# Designing a minibinder for an Oscillospiraceae sporulation protein

Target, a sporulation protein from Oscillospiraceae: MKDKDRLGFDMGEMPLIEMTANRRITVEGSTGILRYESENIKINTNKMIISFNGRGLTVRCISCSCVEIEGFVTSVEFVC

Starting binder: SIPLSVRRLVQEYTRRIRRAAGDIPIELRVELHELGPGEYEVSFYIDFLSEDIPMEAERRFIFEVQRLVYELARRLAQ

All structures and binding outcomes here are computed predictions that only experiments could confirm.

## The binder's second strand and second helix

Problem 1. The binder changes F to Y at position 44, E to A at position 58 and F to E at position 63. Strand residue F44 pairs backbones with target I62. On the helix, E58 hydrogen-bonds to target Y36 and T58, and F63 rests against target I33 and Y36. True or false: predicted binding weakens.

Solution. True, and greatly, so the starting design remains the incumbent, the best so far. No reliable bound arrangement emerges. A charge replacing the ring at 63 may be responsible, but this round cannot separate the replacements.

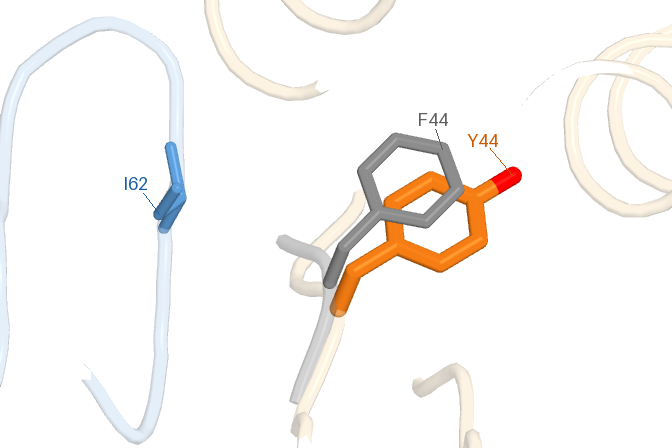
F to Y at position 44 near target I62, with the old side chain gray, the new one orange and target residues blue. The close-ups each come from a single predicted structure, whose polar contacts are dashed; a bond that most other predictions lack is treated as absent in the text.

Problem 2. Consider V to K at position 42, E to F at position 58 and Y to H at position 70. Strand residue V42 grazes target I62 and S63, E58 bonds to target Y36 and T58, and helix residue Y70 hydrogen-bonds to the backbone of target T31 and C64. Would binding suffer?

Solution. No, predicted binding holds about steady, and the incumbent stays. The binder docks differently, with K42 at target C80, F58 at target R23, I25 and V73, and H70 at target K47, so this says little about the original site.

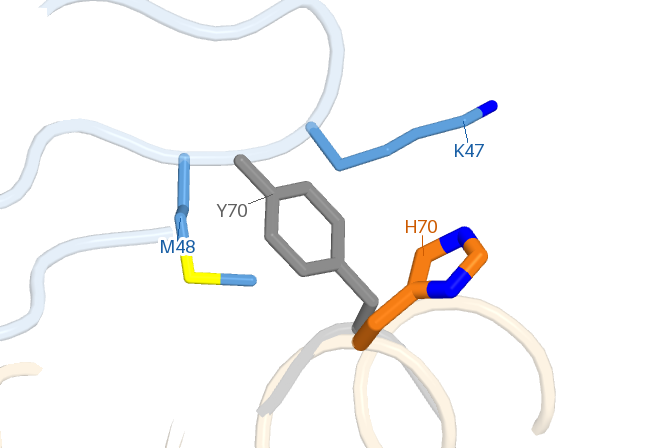
Y to H at position 70 near target K47 and M48, with the old binder overlaid on the new pose.

Problem 3. Binder Y70 lies against target C64 besides making those backbone bonds. Is Y to H at position 70, alone, a gain-of-affinity replacement?

Solution. Yes, predicted affinity improves greatly, and this becomes the incumbent. H70 still touches target C64 but lacks the hydrogen bonds. The contacts do not explain the gain, though a smaller ring may fit more easily.

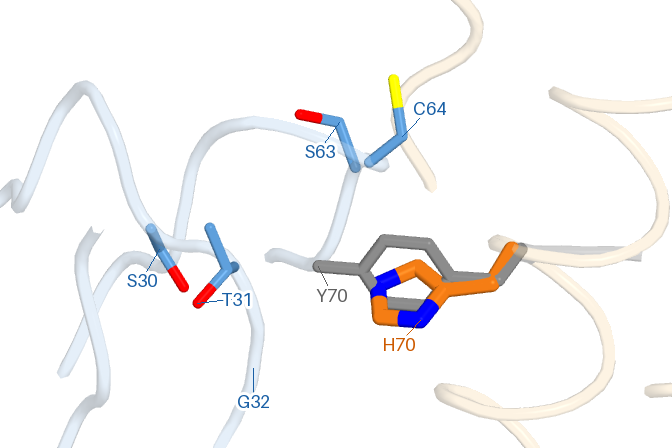
Y to H at position 70 among target S30, T31, G32, S63 and C64.

Problem 4. Take Y to F at position 45 and E to Q at position 58. Strand residue Y45 leans on target C61, and E58 bonds to target Y36 and T58. True or false: the pair weakens predicted binding.

Solution. True, by a wide margin, and the incumbent stays. The binder sits differently, with F45 against target E77 and Q58 bonded to the backbone of target V73. Why such mild replacements move it is unclear.

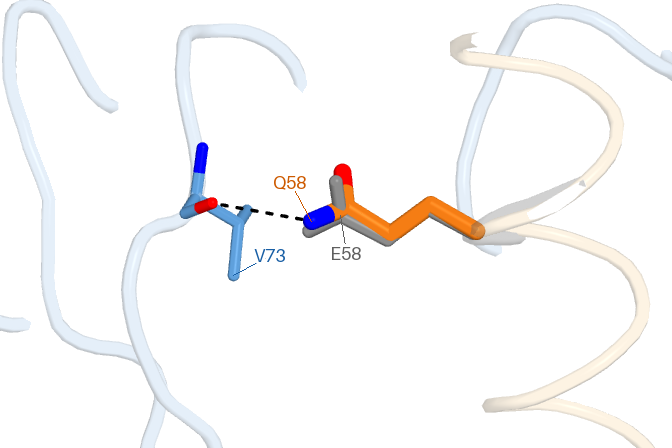
E to Q at position 58 near target V73, with the old binder overlaid on the new pose.

Problem 5. Binder E41, on the strand, hydrogen-bonds to target S63 and S65, D47 brushes target R60, and E58 bonds to target Y36 and T58. With E to R at position 41, D to R at position 47 and E to R at position 58, would binding suffer?

Solution. Yes, modelled binding suffers, and none is kept. R41 forms a salt bridge with target E28, but R47 approaches target R60 and R58 hardly reaches target Y36. Repulsion between arginines and the lost bonds at 58 are plausible causes.

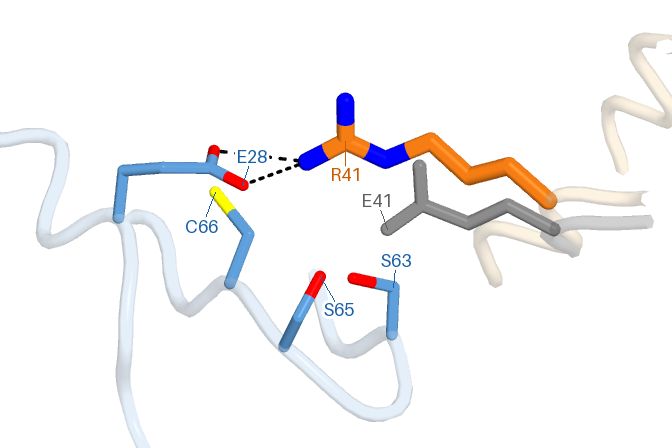
E to R at position 41 with target E28, S63, S65 and C66.

## The target surfaces around Y36 and C61

Problem 6. Binder F63 nestles against target I33, R35 and Y36. Is F to K at position 63 a gain-of-affinity replacement?

Solution. No, predicted affinity falls sharply, and F63 stays. K63 hydrogen-bonds to the backbone of target I33 but loses the ring's packing. This patch apparently prefers a broad nonpolar face to a flexible, charged chain.

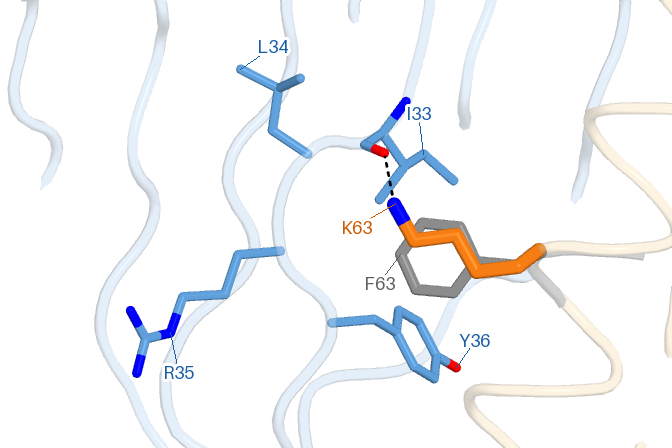
F to K at position 63 with target I33, L34, R35 and Y36.

Problem 7. This round brings S to F at position 43, Y to F at position 45 and E to Q at position 58. Strand residue S43 skims target C61, I62 and S63, Y45 touches target C61, and E58 bonds to target Y36 and T58. True or false: predicted binding weakens.

Solution. False, it is predicted to strengthen, and all three enter the incumbent. F43 covers target C61, S63 and C66, F45 stays on target C61, and Q58 keeps the bond to target Y36. The latter two replacements fare badly by themselves in round 4, which points to F43, probably through its added packing.

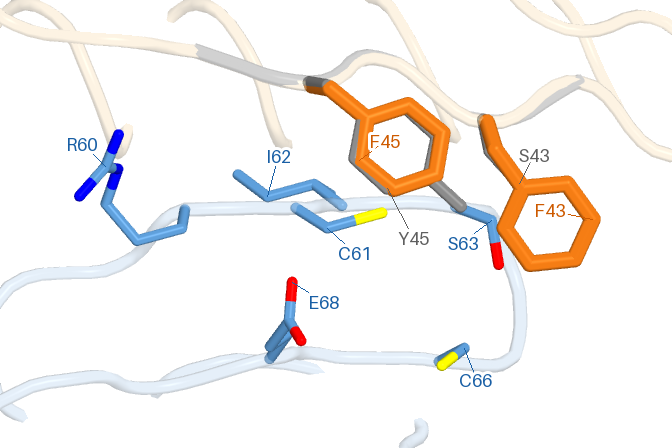
S to F at position 43 and Y to F at position 45, with target residues including C61, S63 and C66.

Problem 8. Binder Q66, on the helix, lies against target G32 and I33 and hydrogen-bonds to the latter's backbone. If Q to L at position 66 were made, would binding suffer?

Solution. No, it is expected to hold steady, and the incumbent stays. L66 keeps the packing without the hydrogen bond, suggesting that this bond is dispensable.

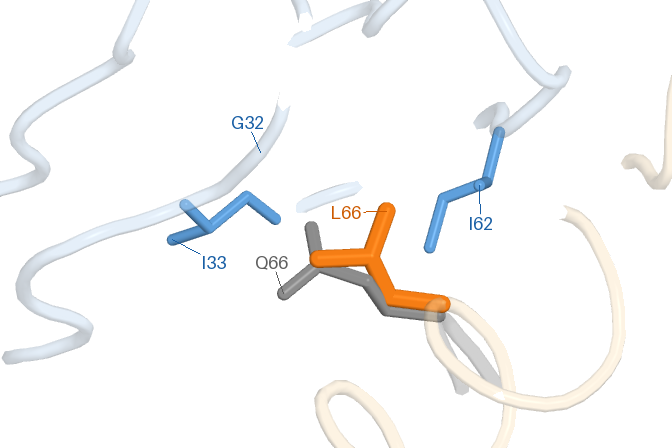
Q to L at position 66 with target G32, I33 and I62.

Problem 9. Binder F43 covers target C61, S63 and C66. Does F to N at position 43 raise affinity?

Solution. No, computed affinity drops steeply, and F43 stays. N43 finds no lasting contact, the binder shifts, and its E41 loses contacts with target S63 and C64. Like serine, asparagine is probably too small and polar to cover this cysteine-rich patch.

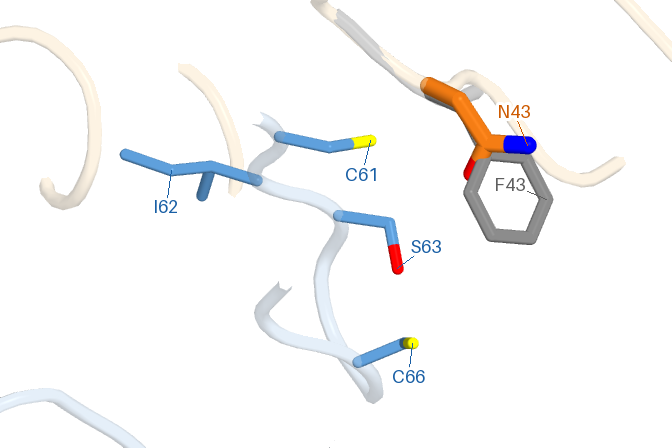
F to N at position 43 with target C61, I62, S63 and C66.

Problem 10. Binder D47 brushes target R60, while F63 spans target I33 through Y36. True or false: D to A at position 47 with F to S at position 63 weakens predicted binding.

Solution. True, severely, and neither is kept. The binder slips, leaving S63 without a stable partner and A47 just reaching target T74 and S75. Given round 6, losing the ring is the likelier cause.

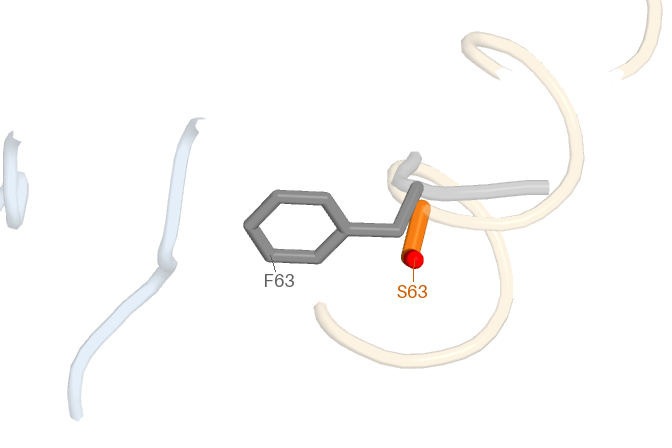
F to S at position 63, with the old binder overlaid on the new pose and no target residue near enough to draw.

## Around target G32, I33 and I62

Problem 11. Binder V42 grazes target I62, S63 and C64, and Q66 touches target G32 and I33, bonding to the latter's backbone. With V to P at position 42 and Q to D at position 66, would binding suffer?

Solution. No, predicted binding improves, and both join the incumbent. P42 makes only light contact, D66 preserves the contacts of Q66, and binder H70 gains hydrogen bonds to the backbone of target T31 and C64. Rigid proline or shorter aspartate may help seat the helix, but neither is tested alone.

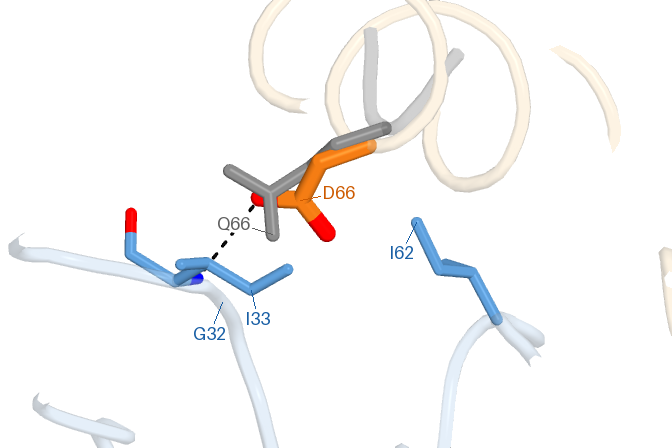
Q to D at position 66 with target G32, I33 and I62.

Problem 12. The binder's helix residue I62 meets target Y36, V59 and I62, while D66 meets target G32 and I33. Is I to W at position 62 with D to W at position 66 a gain-of-affinity pair?

Solution. No, it reduces predicted affinity and is dropped. W62 keeps the same partners, and W66 reaches target T31, G32 and I62. However, binder F63 loses target L34, R35 and Y36, suggesting that the added bulk pries it away.

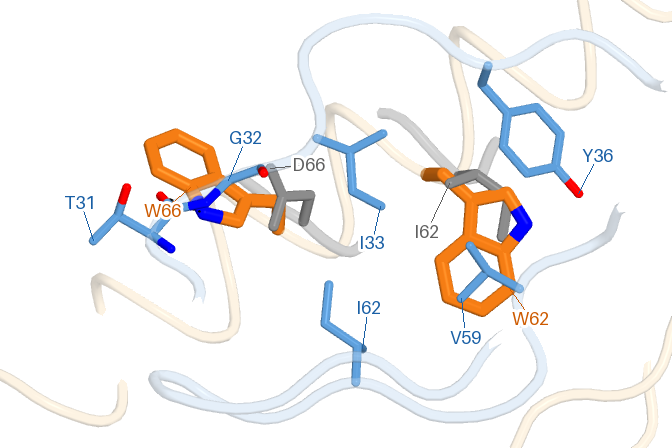
I to W at position 62 and D to W at position 66, with target T31, G32, I33, Y36, V59 and I62.

Problem 13. Take I to L at position 46, Q to R at position 58 and V to K at position 65. Strand residue I46 pairs backbones with target R60, Q58 bonds to target Y36, and helix residue V65 touches target I62. True or false: predicted binding weakens.

Solution. True, so the incumbent stays. L46 keeps the pairing and K65 still meets target I62, but R58 scarcely reaches target Y36, and binder I62 and F63 lose some packing. Long, charged side chains may unsettle this largely nonpolar helix face.

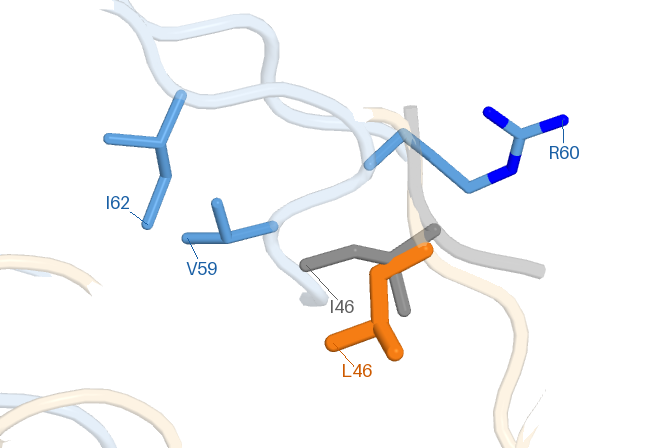
I to L at position 46 with target V59, R60 and I62.

## The target's S63 to S65 loop and neighbouring strands

Problem 14. Binder E41 hydrogen-bonds to target S63 and S65, and D47 now forms a salt bridge with target R60. With E to R at position 41 and D to E at position 47, would binding suffer?

Solution. No, modelled binding holds steady, and the incumbent stays. R41 touches target S63 and C64 and bonds to S65, while E47 rests on target R60 without a salt bridge. That bridge appears inessential.

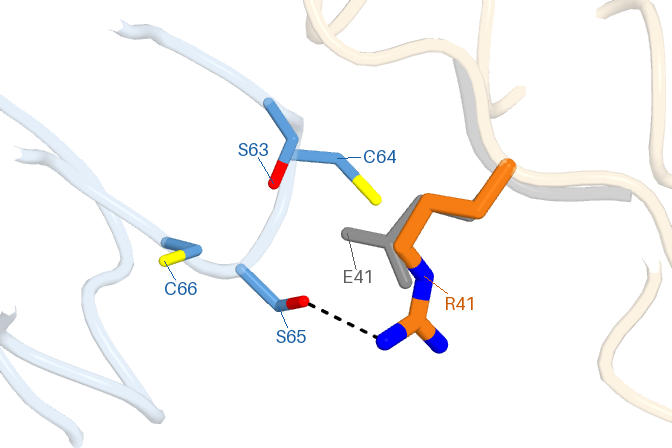
E to R at position 41 with target S63, C64, S65 and C66.

Problem 15. Along the binder's strand, E41 bonds to target S63 and S65, F45 touches target C61, and F48 skims target Y36 and V59. Do E to V at position 41, F to Y at position 45 and F to L at position 48 raise affinity?

Solution. No, predicted affinity is essentially unchanged, and none is kept. V41 only grazes the target loop, Y45 remains on target C61, and L48 has no consistent contact. The lost interactions probably contribute little.

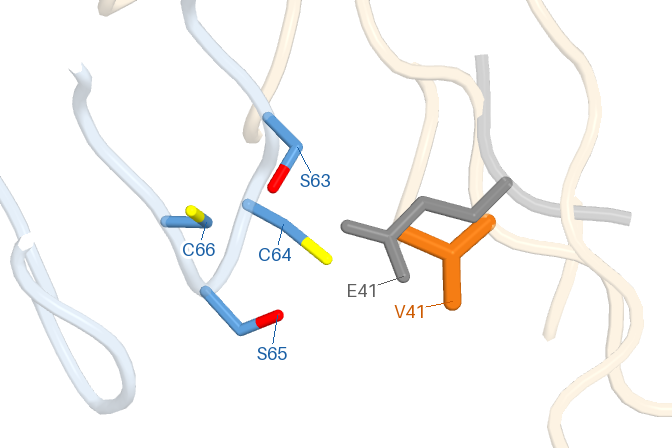
E to V at position 41 with target S63, C64, S65 and C66.

Problem 16. Binder E41 lies against target S63 and C64 and bonds to target S63 and S65. True or false: E to R at position 41, alone, weakens predicted binding.

Solution. False; predicted binding barely shifts, and E41 stays. R41 touches target C64 and bonds to S65. This uncharged loop seems to accept either charge, which suggests that the loss in round 5 comes from position 47 or 58.

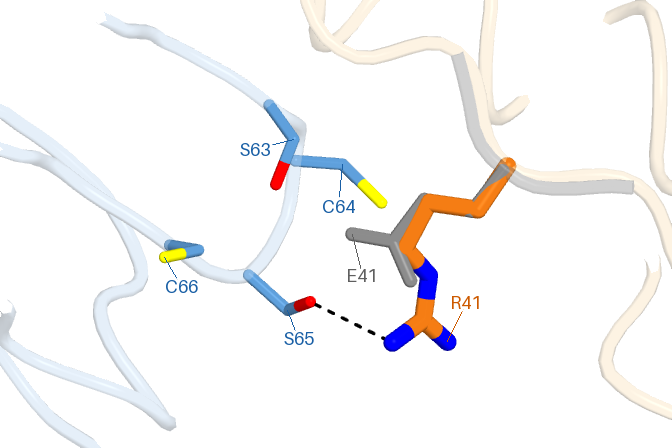
E to R at position 41 beside target S63 through C66.

Problem 17. Binder D66 meets target G32 and I33, and helix residue V69 presses on target I62, S63 and C64. With D to Q at position 66 and V to A at position 69, would binding suffer?

Solution. No, it is expected to stay level, and the incumbent remains. Q66 adds contact with target I62, A69 hardly reaches the target, and binder H70 loses its hydrogen bonds. The added contact may compensate, or the lost ones may matter little.

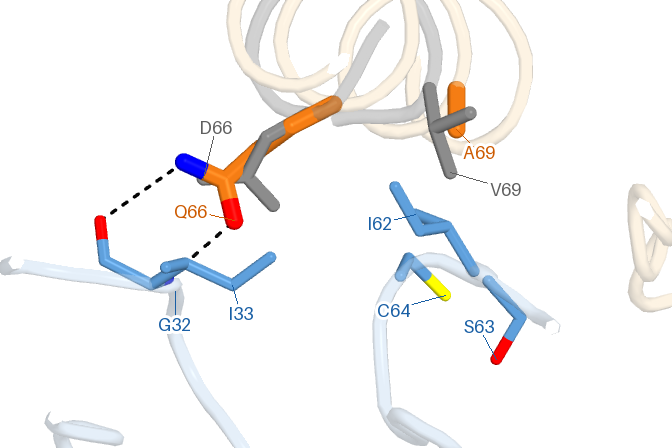
D to Q at position 66 and V to A at position 69, with target G32, I33, I62, S63 and C64.

Problem 18. Binder F44 pairs backbones with target I62, F45 touches target C61, and D66 meets target G32 and I33. Do F to Y at position 44, F to K at position 45 and D to Q at position 66 bring a gain in affinity?

Solution. No, computed affinity is about the same, and none is kept. All three retain their contacts, as might be expected at 44, where the backbone does the bonding. Binder H70 again loses its hydrogen bonds, so they probably do not explain round 11 by themselves.

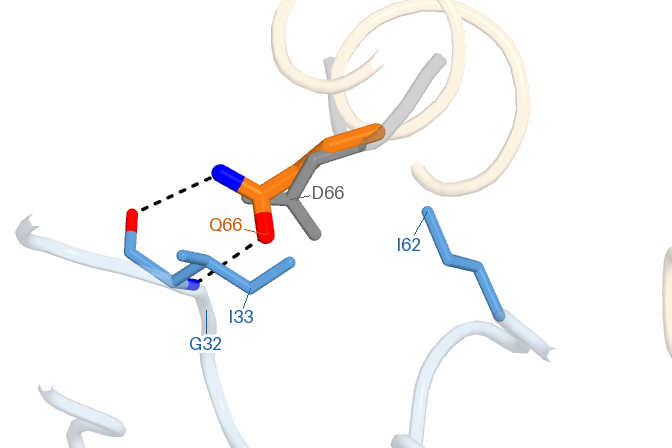
D to Q at position 66 with target G32, I33 and I62.

Problem 19. Consider E to Y at position 41, R to Y at position 59 and A to P at position 73. Binder E41 bonds to target S63 and S65. On the helix, R59 bonds to the backbone of target Y36 and forms a salt bridge with target E37, and A73 touches target C64. True or false: predicted binding weakens.

Solution. True, and the incumbent stays. Y41 and P73 touch target C64, while Y59 rests on target Y36 without either polar interaction. That loss, or proline straining the helix, could be responsible.

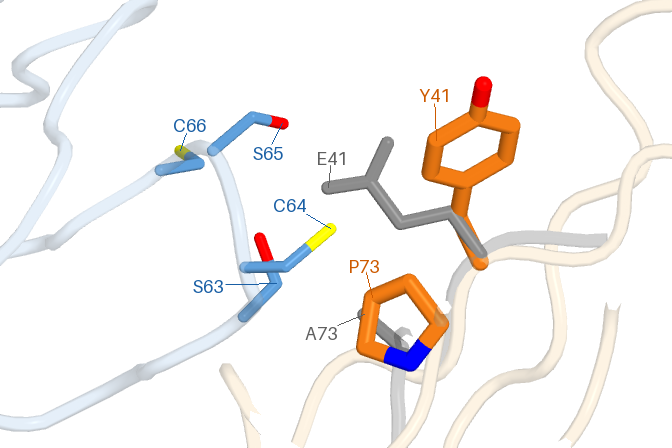
E to Y at position 41 and A to P at position 73, with target S63 through C66.

## The whole interface

The best design, from round 11, is: SIPLSVRRLVQEYTRRIRRAAGDIPIELRVELHELGPGEYEPFFFIDFLSEDIPMEAQRRFIFEVDRLVHELARRLAQ

It carries V to P at position 42, S to F at position 43, Y to F at position 45, E to Q at position 58, Q to D at position 66 and Y to H at position 70. Its interface is confidently modelled, and its predicted binding is far better than the starting design's.

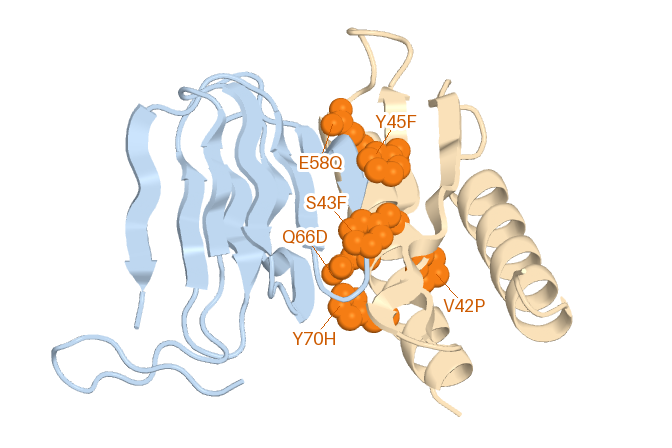
The final complex, with the target pale blue, the binder pale orange and side chains that differ from the start as orange spheres.

The predictions favor a binder whose strand pairs, through positions 44 and 46, with the backbone of target I62 and R60, while a helix packs alongside. The clearest side-chain preferences are phenylalanine at 43 over target C61, S63 and C66, phenylalanine at 63 across target I33 through Y36, and histidine rather than tyrosine at 70 beside target C64.

Less certainly, they favor moderate nonpolar side chains at binder positions 62 and 65, a hydrogen-bonding partner for target Y36 at 58, and arginine at 59 facing target E37. Binder positions 41, 45 and 66 tolerate some variety.

They argue most strongly against small polar residues at 43 and small or charged ones at 63. Combined replacements also caution against arginine at 47 or 58, lysine at 65, paired tryptophans at 62 and 66, and proline at 73.